The target, a DUF3489 domain-containing protein: MPPRNPTQDELLALLDKLPCGGTAQELVTGLACSGTKLKQLLVPLIVAGEVFSEPIRHPATGKPTNVFKRKRND

The starting binder, a nanobody: QVQLQESGGGLVQPGGSLRLSCAASGSTSGIDVMGWYRQPPGKQREWVATIISGGDTNYADSVKGRFAISRDNAKNTVYLQMNDLKPEDTAVYYCNAFKDFQLSWGQGTQVTVSS

Backbone model:
Amino acid sequence: MPPRNPTQDELLALLDKLPCGGTAQELVTGLACSGTKLKQLLVPLIVAGEVFSEPIRHPATGKPTNVFKRKRND
Amino acid sequence: QVQLQESGGGLVQPGGSLRLSCAASGSTSGIDVMGWYRQPPGKQREWVATIISGGDTNYADSVKGRFAISRDNAKNTVYLQMNDLKPEDTAVYYCNAFKDFQLSWGQGTQVTVSS
Repeated sequence: MPPRNPTQDELLALLDKLPCGGTAQELVTGLACSGTKLKQLLVPLIVAGEVFSEPIRHPATGKPTNVFKRKRND
Repeated sequence: QVQLQESGGGLVQPGGSLRLSCAASGSTSGIDVMGWYRQPPGKQREWVATIISGGDTNYADSVKGRFAISRDNAKNTVYLQMNDLKPEDTAVYYCNAFKDFQLSWGQGTQVTVSS
């Protein structure tokens, strides 16, 4: 199978299913893409204010990490 | 800290071409993504194109087939080749870089497409 080349819409759909956001590793796993490809999709969404990053303590390791969340427009 | 300097903007007639440059300096190792954005008059800034270190490119639908982003890693410079320019391409064009969860922006370069 050729490598996946996910779209920004696929990333947004994944984030909609993650109300507490996703770490880069979780999003890479969910989209089956590289970390650098994930960042390529994320940055335009961050610039547009559609996605933001938030520091948390990783639930499995307790170490600081970042999650990415989709902004909710009401 | 990454510093970015755009150049290459100007006035051009519809159907014309321009090539924008964005030179990165400072702490440039570890830049994950570089890209181009534009702010048309009276509108919000919008994404144009991105490039990653492996060379993969993505484009907004409005510029696919007309614009090409490229990178010269030896010069730490990203280019935007803009062909078949239209009046709706008129905007201030900004380069950015994403490193360590931080965005760095250039000052912008004006592109005006007018008859």

The site is a mostly helical stretch of the target. Its polar end, with Thr36, Lys39 and Gln40, meets the binder's CDR1 and CDR2 loops. Its hydrophobic end, with Val43, Pro44 and Val47, meets binder Val33, CDR3's Phe98, and framework residues Tyr37, Trp47 and Trp105. Numbering is sequential along each chain, not by an antibody scheme.

All structures and outcomes here are computed predictions, not assay results. Each step mutates the working design, the best so far.

## Step 1: positions 33, 50 and 52

Here is what isoleucine in place of Val33, isoleucine in place of Thr50 and leucine in place of Ile52 do: they sharply lower predicted affinity. No reliable complex emerges. All three original residues touch target Gln40, and isoleucine lacks Thr50's hydrogen-bonding hydroxyl, which may contribute.

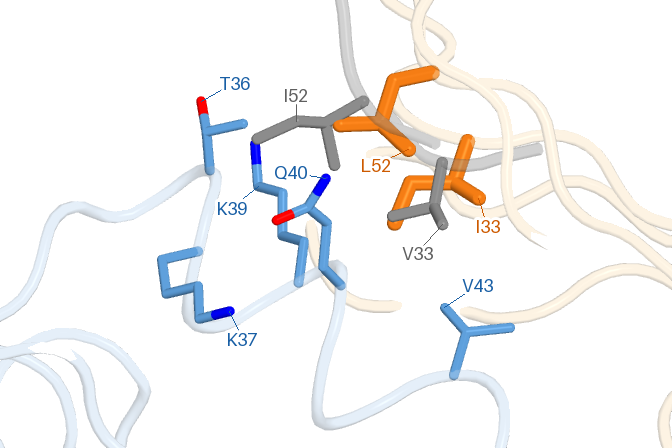
Isoleucine 33 and leucine 52 (orange; old side chains gray) with target Thr36, Lys39, Gln40 and Val43 (blue). Dashes in these pictures mark polar contacts in a single prediction; only those that persist from model to model count as bonds in the text.

## Step 2: positions 51, 56 and 101

Modeling suggests that with proline in place of Ile51, tyrosine in place of Asp56 and glycine in place of Phe101, the binder loses much affinity. Its placement becomes uncertain. Proline could distort CDR2, where Asp56's backbone bonds to target Gln40, and glycine cannot reproduce Phe101's packing against target Asn66 and Phe68.

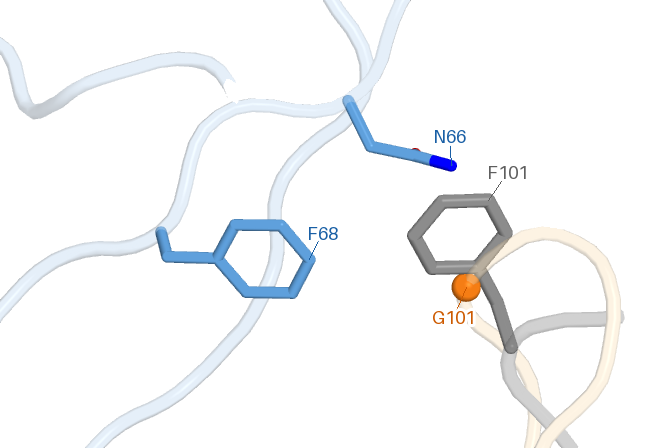
Glycine in place of Phe101, with target Asn66 and Phe68.

## Step 3: positions 52, 58 and 103

With lysines in place of Ile52 and Asn58 and methionine in place of Leu103, the complex shows about the same predicted binding. The binder sits differently, however. Positions 52 and 58 leave target Gln40 for Val47, while Met103 lies against target Ile46, Phe52 and Ser53. These mutations are not kept.

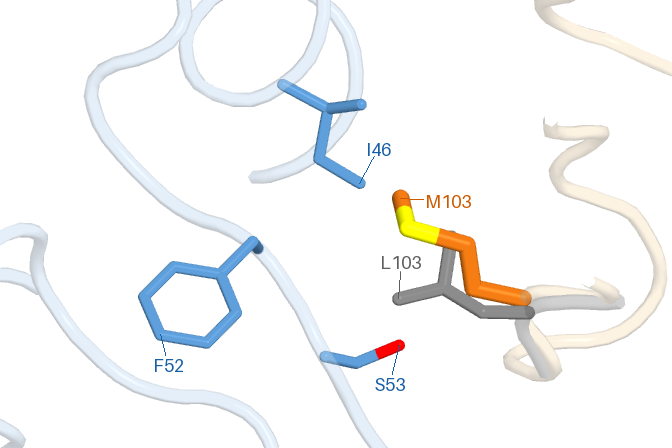
Methionine 103 with target Ile46, Phe52 and Ser53, the old binder overlaid on the new pose.

## Step 4: positions 52, 56 and 58

Leucine in place of Ile52, serine in place of Asp56 and glutamine in place of Asn58 render the modeled binder far less sticky. Each original residue contacts target Gln40, so even mild changes may together spoil that fit, though no trustworthy structure shows how.

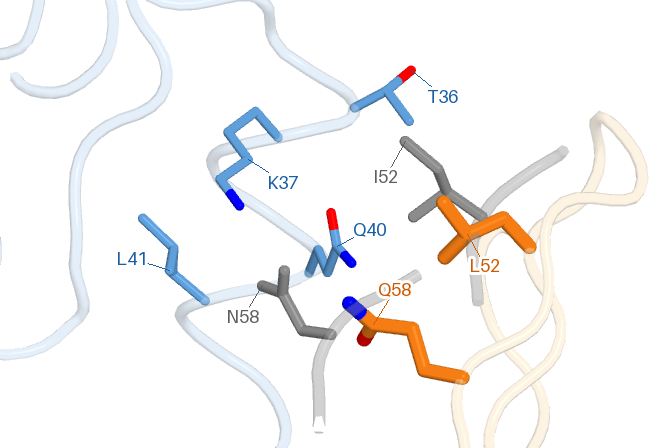
Leucine 52 and glutamine 58, with target Thr36, Lys37, Gln40 and Leu41.

## Step 5: positions 50, 52 and 54

Given asparagines in place of Thr50 and Ile52 and aspartate in place of Gly54, the binder is expected to bind better. Asn50 gives up threonine's contact with target Pro44 but hydrogen-bonds to both the backbone and side chain of Gln40. Asn52 adds its own bond to that glutamine, and Asp54 bonds to target Thr36, where glycine made no lasting contact.

Amides both donate and accept hydrogen bonds, which plausibly makes them good partners for glutamine. All three mutations enter the working design.

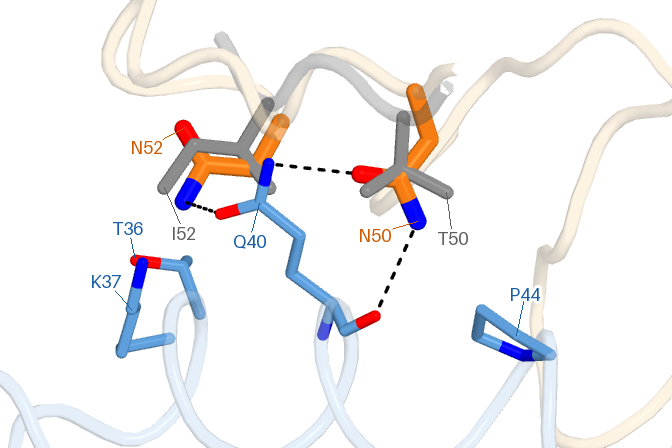
Asparagines 50 and 52, with target Thr36, Gln40 and Pro44.

## Step 6: position 103

Phenylalanine in place of Leu103 greatly lowers predicted affinity. This CDR3 leucine only grazes target Val43 and Val47. A larger ring might seem suited to them, but no dependable pose results, and the contacts do not explain why.

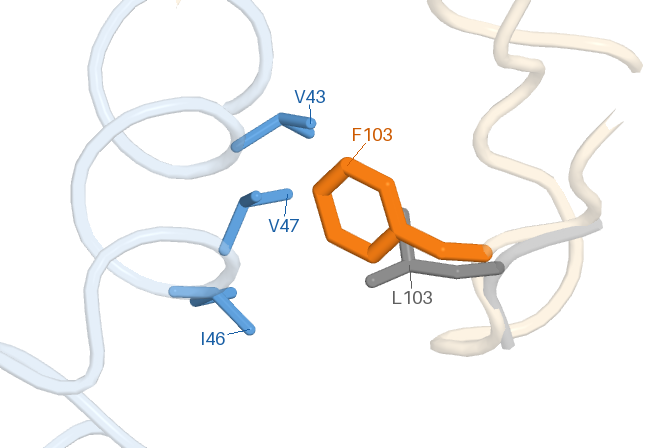
Phenylalanine 103 overlaid on the earlier pose, with target Val43, Ile46 and Val47.

## Step 7: positions 33, 54 and 58

Modeling suggests that with serine in place of Val33, leucine in place of Asp54 and methionine in place of Asn58, affinity falls steeply. The complex is unresolved. Serine would offer less surface than valine to target Lys39, Gln40 and Val43, and leucine cannot keep aspartate's hydrogen bond to target Thr36.

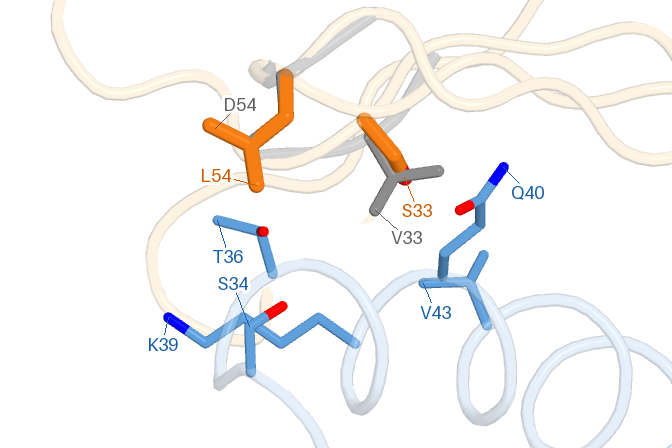
Serine 33 and leucine 54 on the earlier pose, with target Thr36, Lys39, Gln40 and Val43.

## Step 8: position 101

With aspartate in place of Phe101, the complex shows improved predicted binding. The ring's packing against target Phe68 disappears, and aspartate only brushes target Lys39 and Asn66. A negative charge near the lysine may help, though these faint contacts do not establish that. Asp101 is carried forward.

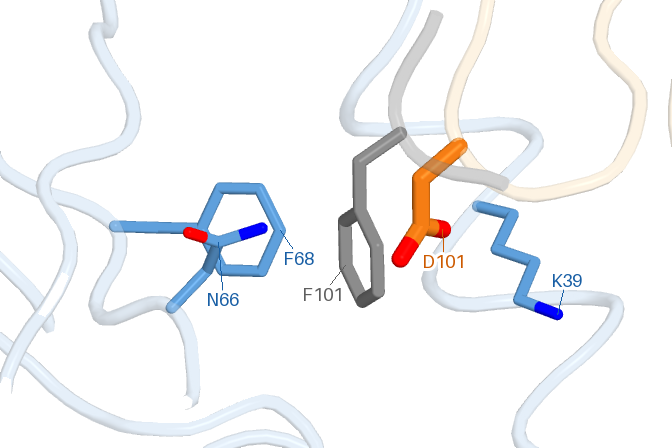
Aspartate in place of Phe101, with target Lys39, Asn66 and Phe68.

## Step 9: positions 50, 58 and 98

Histidine in place of Asn50, threonine in place of Asn58 and leucine in place of Phe98 make the modeled binder much less sticky. His50 rests on target Val43 and Pro44 without asparagine's bonds to Gln40, and binder Trp47 loses its contact with that proline. Positions 58 and 98 keep similar roles. A new salt bridge from Asp101 to target Lys39 apparently cannot compensate.

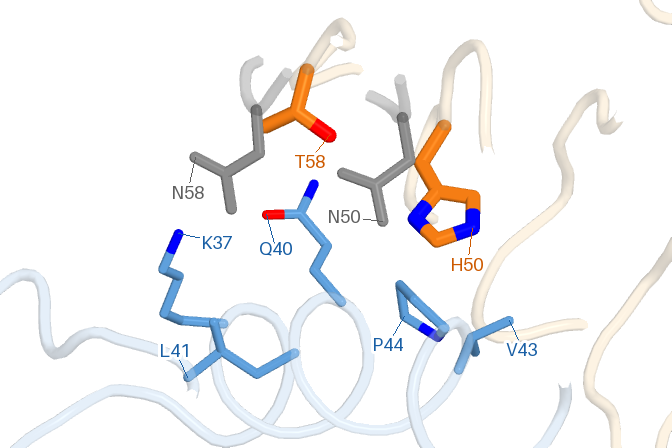
Histidine 50 and threonine 58, with target Gln40, Val43 and Pro44.

## Step 10: positions 32, 51 and 103

Given serine in place of Asp32, threonine in place of Ile51 and isoleucine in place of Leu103, the binder is expected to bind about as before. Asp32's salt bridge to target Lys39 goes, Thr51 stays peripheral, and Ile103 settles against target Val43. The bridge may be dispensable, or its loss offset by packing. The working design stands.

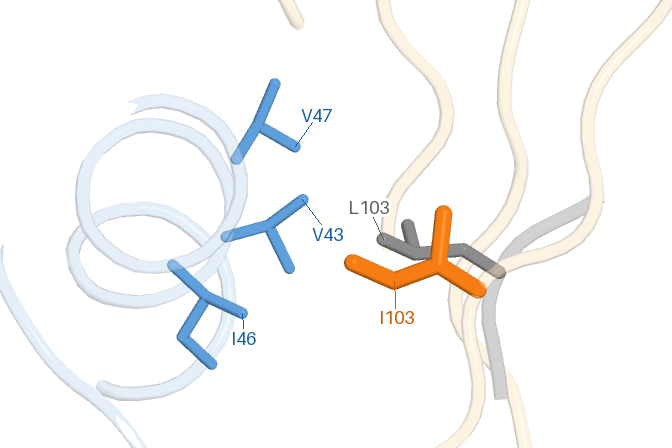
Isoleucine 103 with target Val43, Ile46 and Val47.

## Step 11: positions 30, 34 and 103

Serine in place of Gly30, threonine in place of Met34 and tyrosine in place of Leu103 raise predicted affinity. Tyr103 packs against target Val43 and Val47, which leucine hardly reached, while neither CDR1 position makes steady contact.

Tyrosine is the tempting explanation, yet the similar phenylalanine fared badly in step 6. The hydroxyl, the CDR1 changes or the presence of Asp101 could account for the difference. All three mutations are kept.

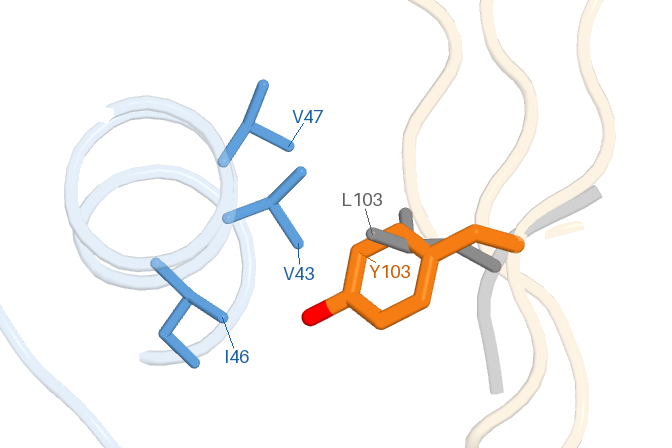
Tyrosine 103 with target Val43, Ile46 and Val47.

## Step 12: positions 50, 52 and 54

Modeling suggests that with histidines in place of Asn50 and Asp54 and serine in place of Asn52, much affinity is lost. The binder has no convincing placement, perhaps because both amides that bond to target Gln40 are gone.

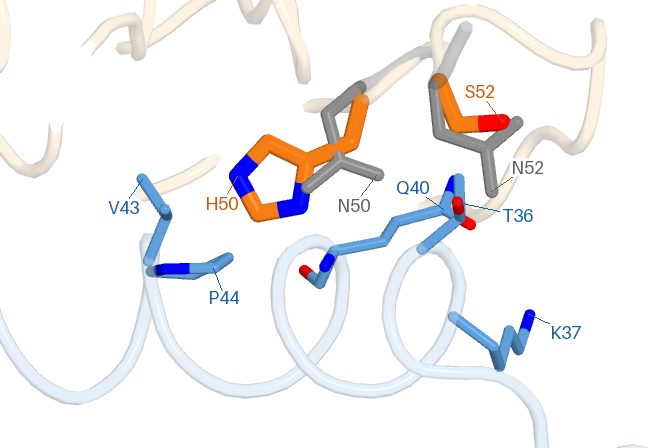
Histidine 50 and serine 52 on the earlier pose, with target Thr36, Gln40 and Pro44.

## Step 13: positions 50, 52 and 58

With threonine in place of Asn50 and lysines in place of Asn52 and Asn58, predicted binding is severely impaired. No clear pose remains. The amides around target Gln40 are removed, and positive charges would lie near target Lys37. Step 3 tolerated these lysines, but in another sequence and pose.

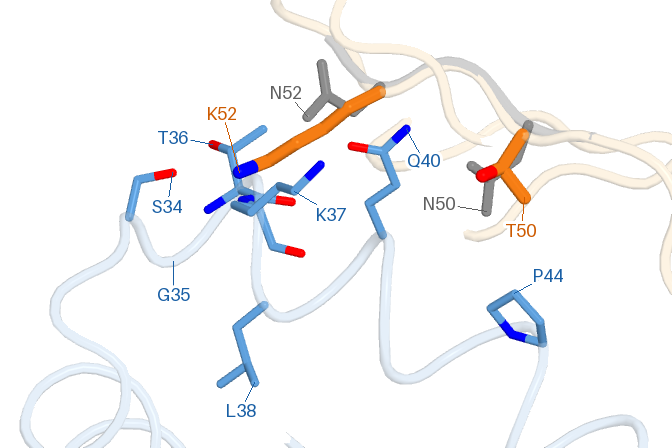
Threonine 50 and lysine 52 on the earlier pose, with target Thr36, Lys37 and Gln40.

## Step 14: positions 52, 53 and 54

Histidines in place of Asn52 and Ser53 and tyrosine in place of Asp54 leave the modeled binder far less sticky. Three rings may crowd the turn beside target Thr36, where compact residues sat, although the new geometry is uncertain.

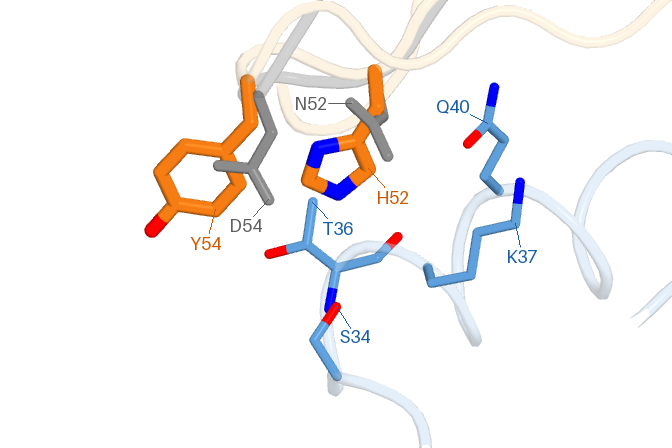
Histidine 52 and tyrosine 54 on the earlier pose, with target Thr36 and Gln40.

## Step 15: position 50

Given only threonine in place of Asn50, the binder is expected to bind worse. Threonine still hydrogen-bonds to target Gln40 and regains Pro44, but the bond to the glutamine's backbone is lost, as is Asn52's packing against target Thr36. This reversal isolates Asn50's value and suggests that reaching the target backbone matters.

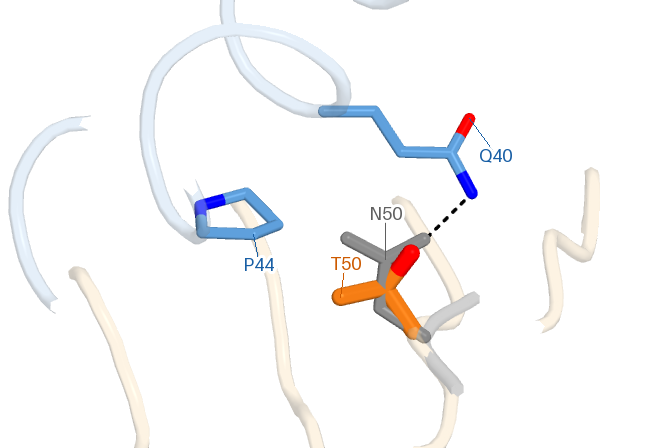
Threonine in place of Asn50, with target Gln40 and Pro44.

## Step 16: positions 50, 52 and 98

Glutamine in place of Asn50, histidine in place of Asn52 and methionine in place of Phe98 cut predicted affinity heavily. The binder cannot be placed reliably. Longer polar side chains may misalign the bonds to target Gln40, and Phe98's ring is no longer available to target Val43.

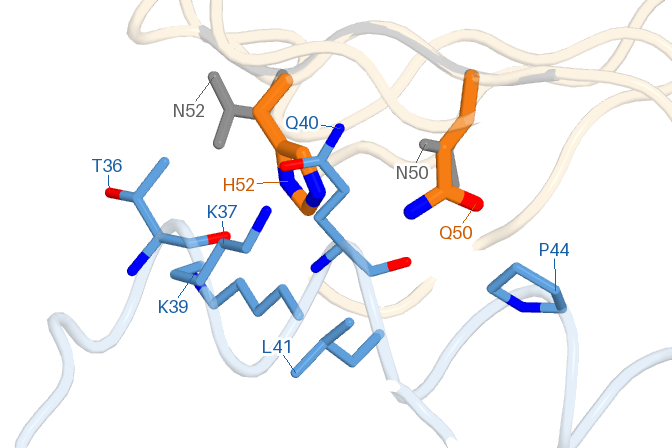
Glutamine 50 and histidine 52 on the earlier pose, with target Thr36, Gln40 and Pro44.

## Step 17: position 51

Modeling suggests that aspartate in place of Ile51 costs a great deal of affinity. Isoleucine scarcely meets target Gln40, so direct contact does not explain the loss of a defined pose. This position usually faces a nanobody's core, where a charge could unsettle CDR2.

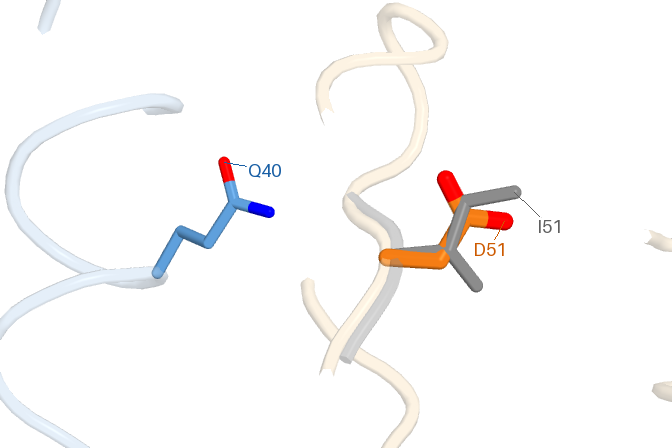
Aspartate 51 on the earlier pose, with target Gln40.

## Step 18: position 96

With isoleucine in place of Asn96, the complex shows far weaker predicted binding. Asn96 only skims target Val43, and the variant has no reliable pose to explain the drop. A role in shaping the base of CDR3 is possible.

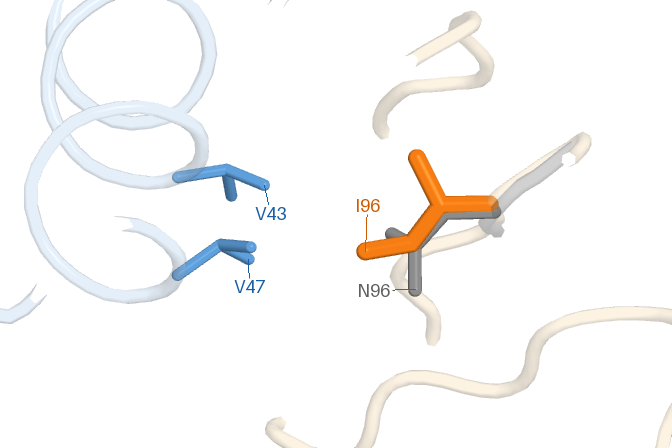
Isoleucine 96 on the earlier pose, with target Val43 and Val47.

## What the target wants

The best design combines steps 5, 8 and 11 and is predicted to bind far better than the start: QVQLQESGGGLVQPGGSLRLSCAASGSTSSIDVTGWYRQPPGKQREWVANINSDGDTNYADSVKGRFAISRDNAKNTVYLQMNDLKPEDTAVYYCNAFKDDQYSWGQGTQVTVSS

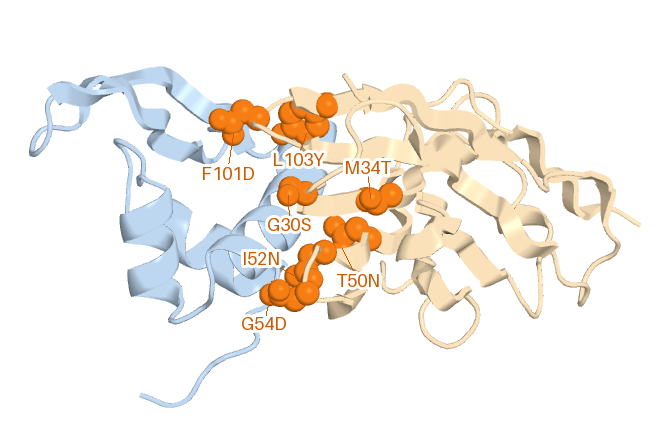
The final complex, with the target pale blue, the binder pale orange and mutated side chains as orange spheres.

The predictions favor compact polar residues around target Gln40 and Thr36: asparagine at binder position 50 most clearly, with Asn52, Asp54 and the backbone of Asp56 alongside. Over target Val43, Pro44 and Val47, they favor a hydrophobic, largely aromatic cover from binder Val33, Tyr37, Trp47, Phe98, Tyr103 and Trp105. Near target Lys39, Asp32 supplies a salt bridge that may be replaceable, and aspartate is preferred to phenylalanine at 101.

They disfavor aspartate at 51, isoleucine at 96 and, in the background tested, phenylalanine at 103. Bulky replacements at 50, 52 and 54 also generally fare poorly, though that evidence comes from combined mutations.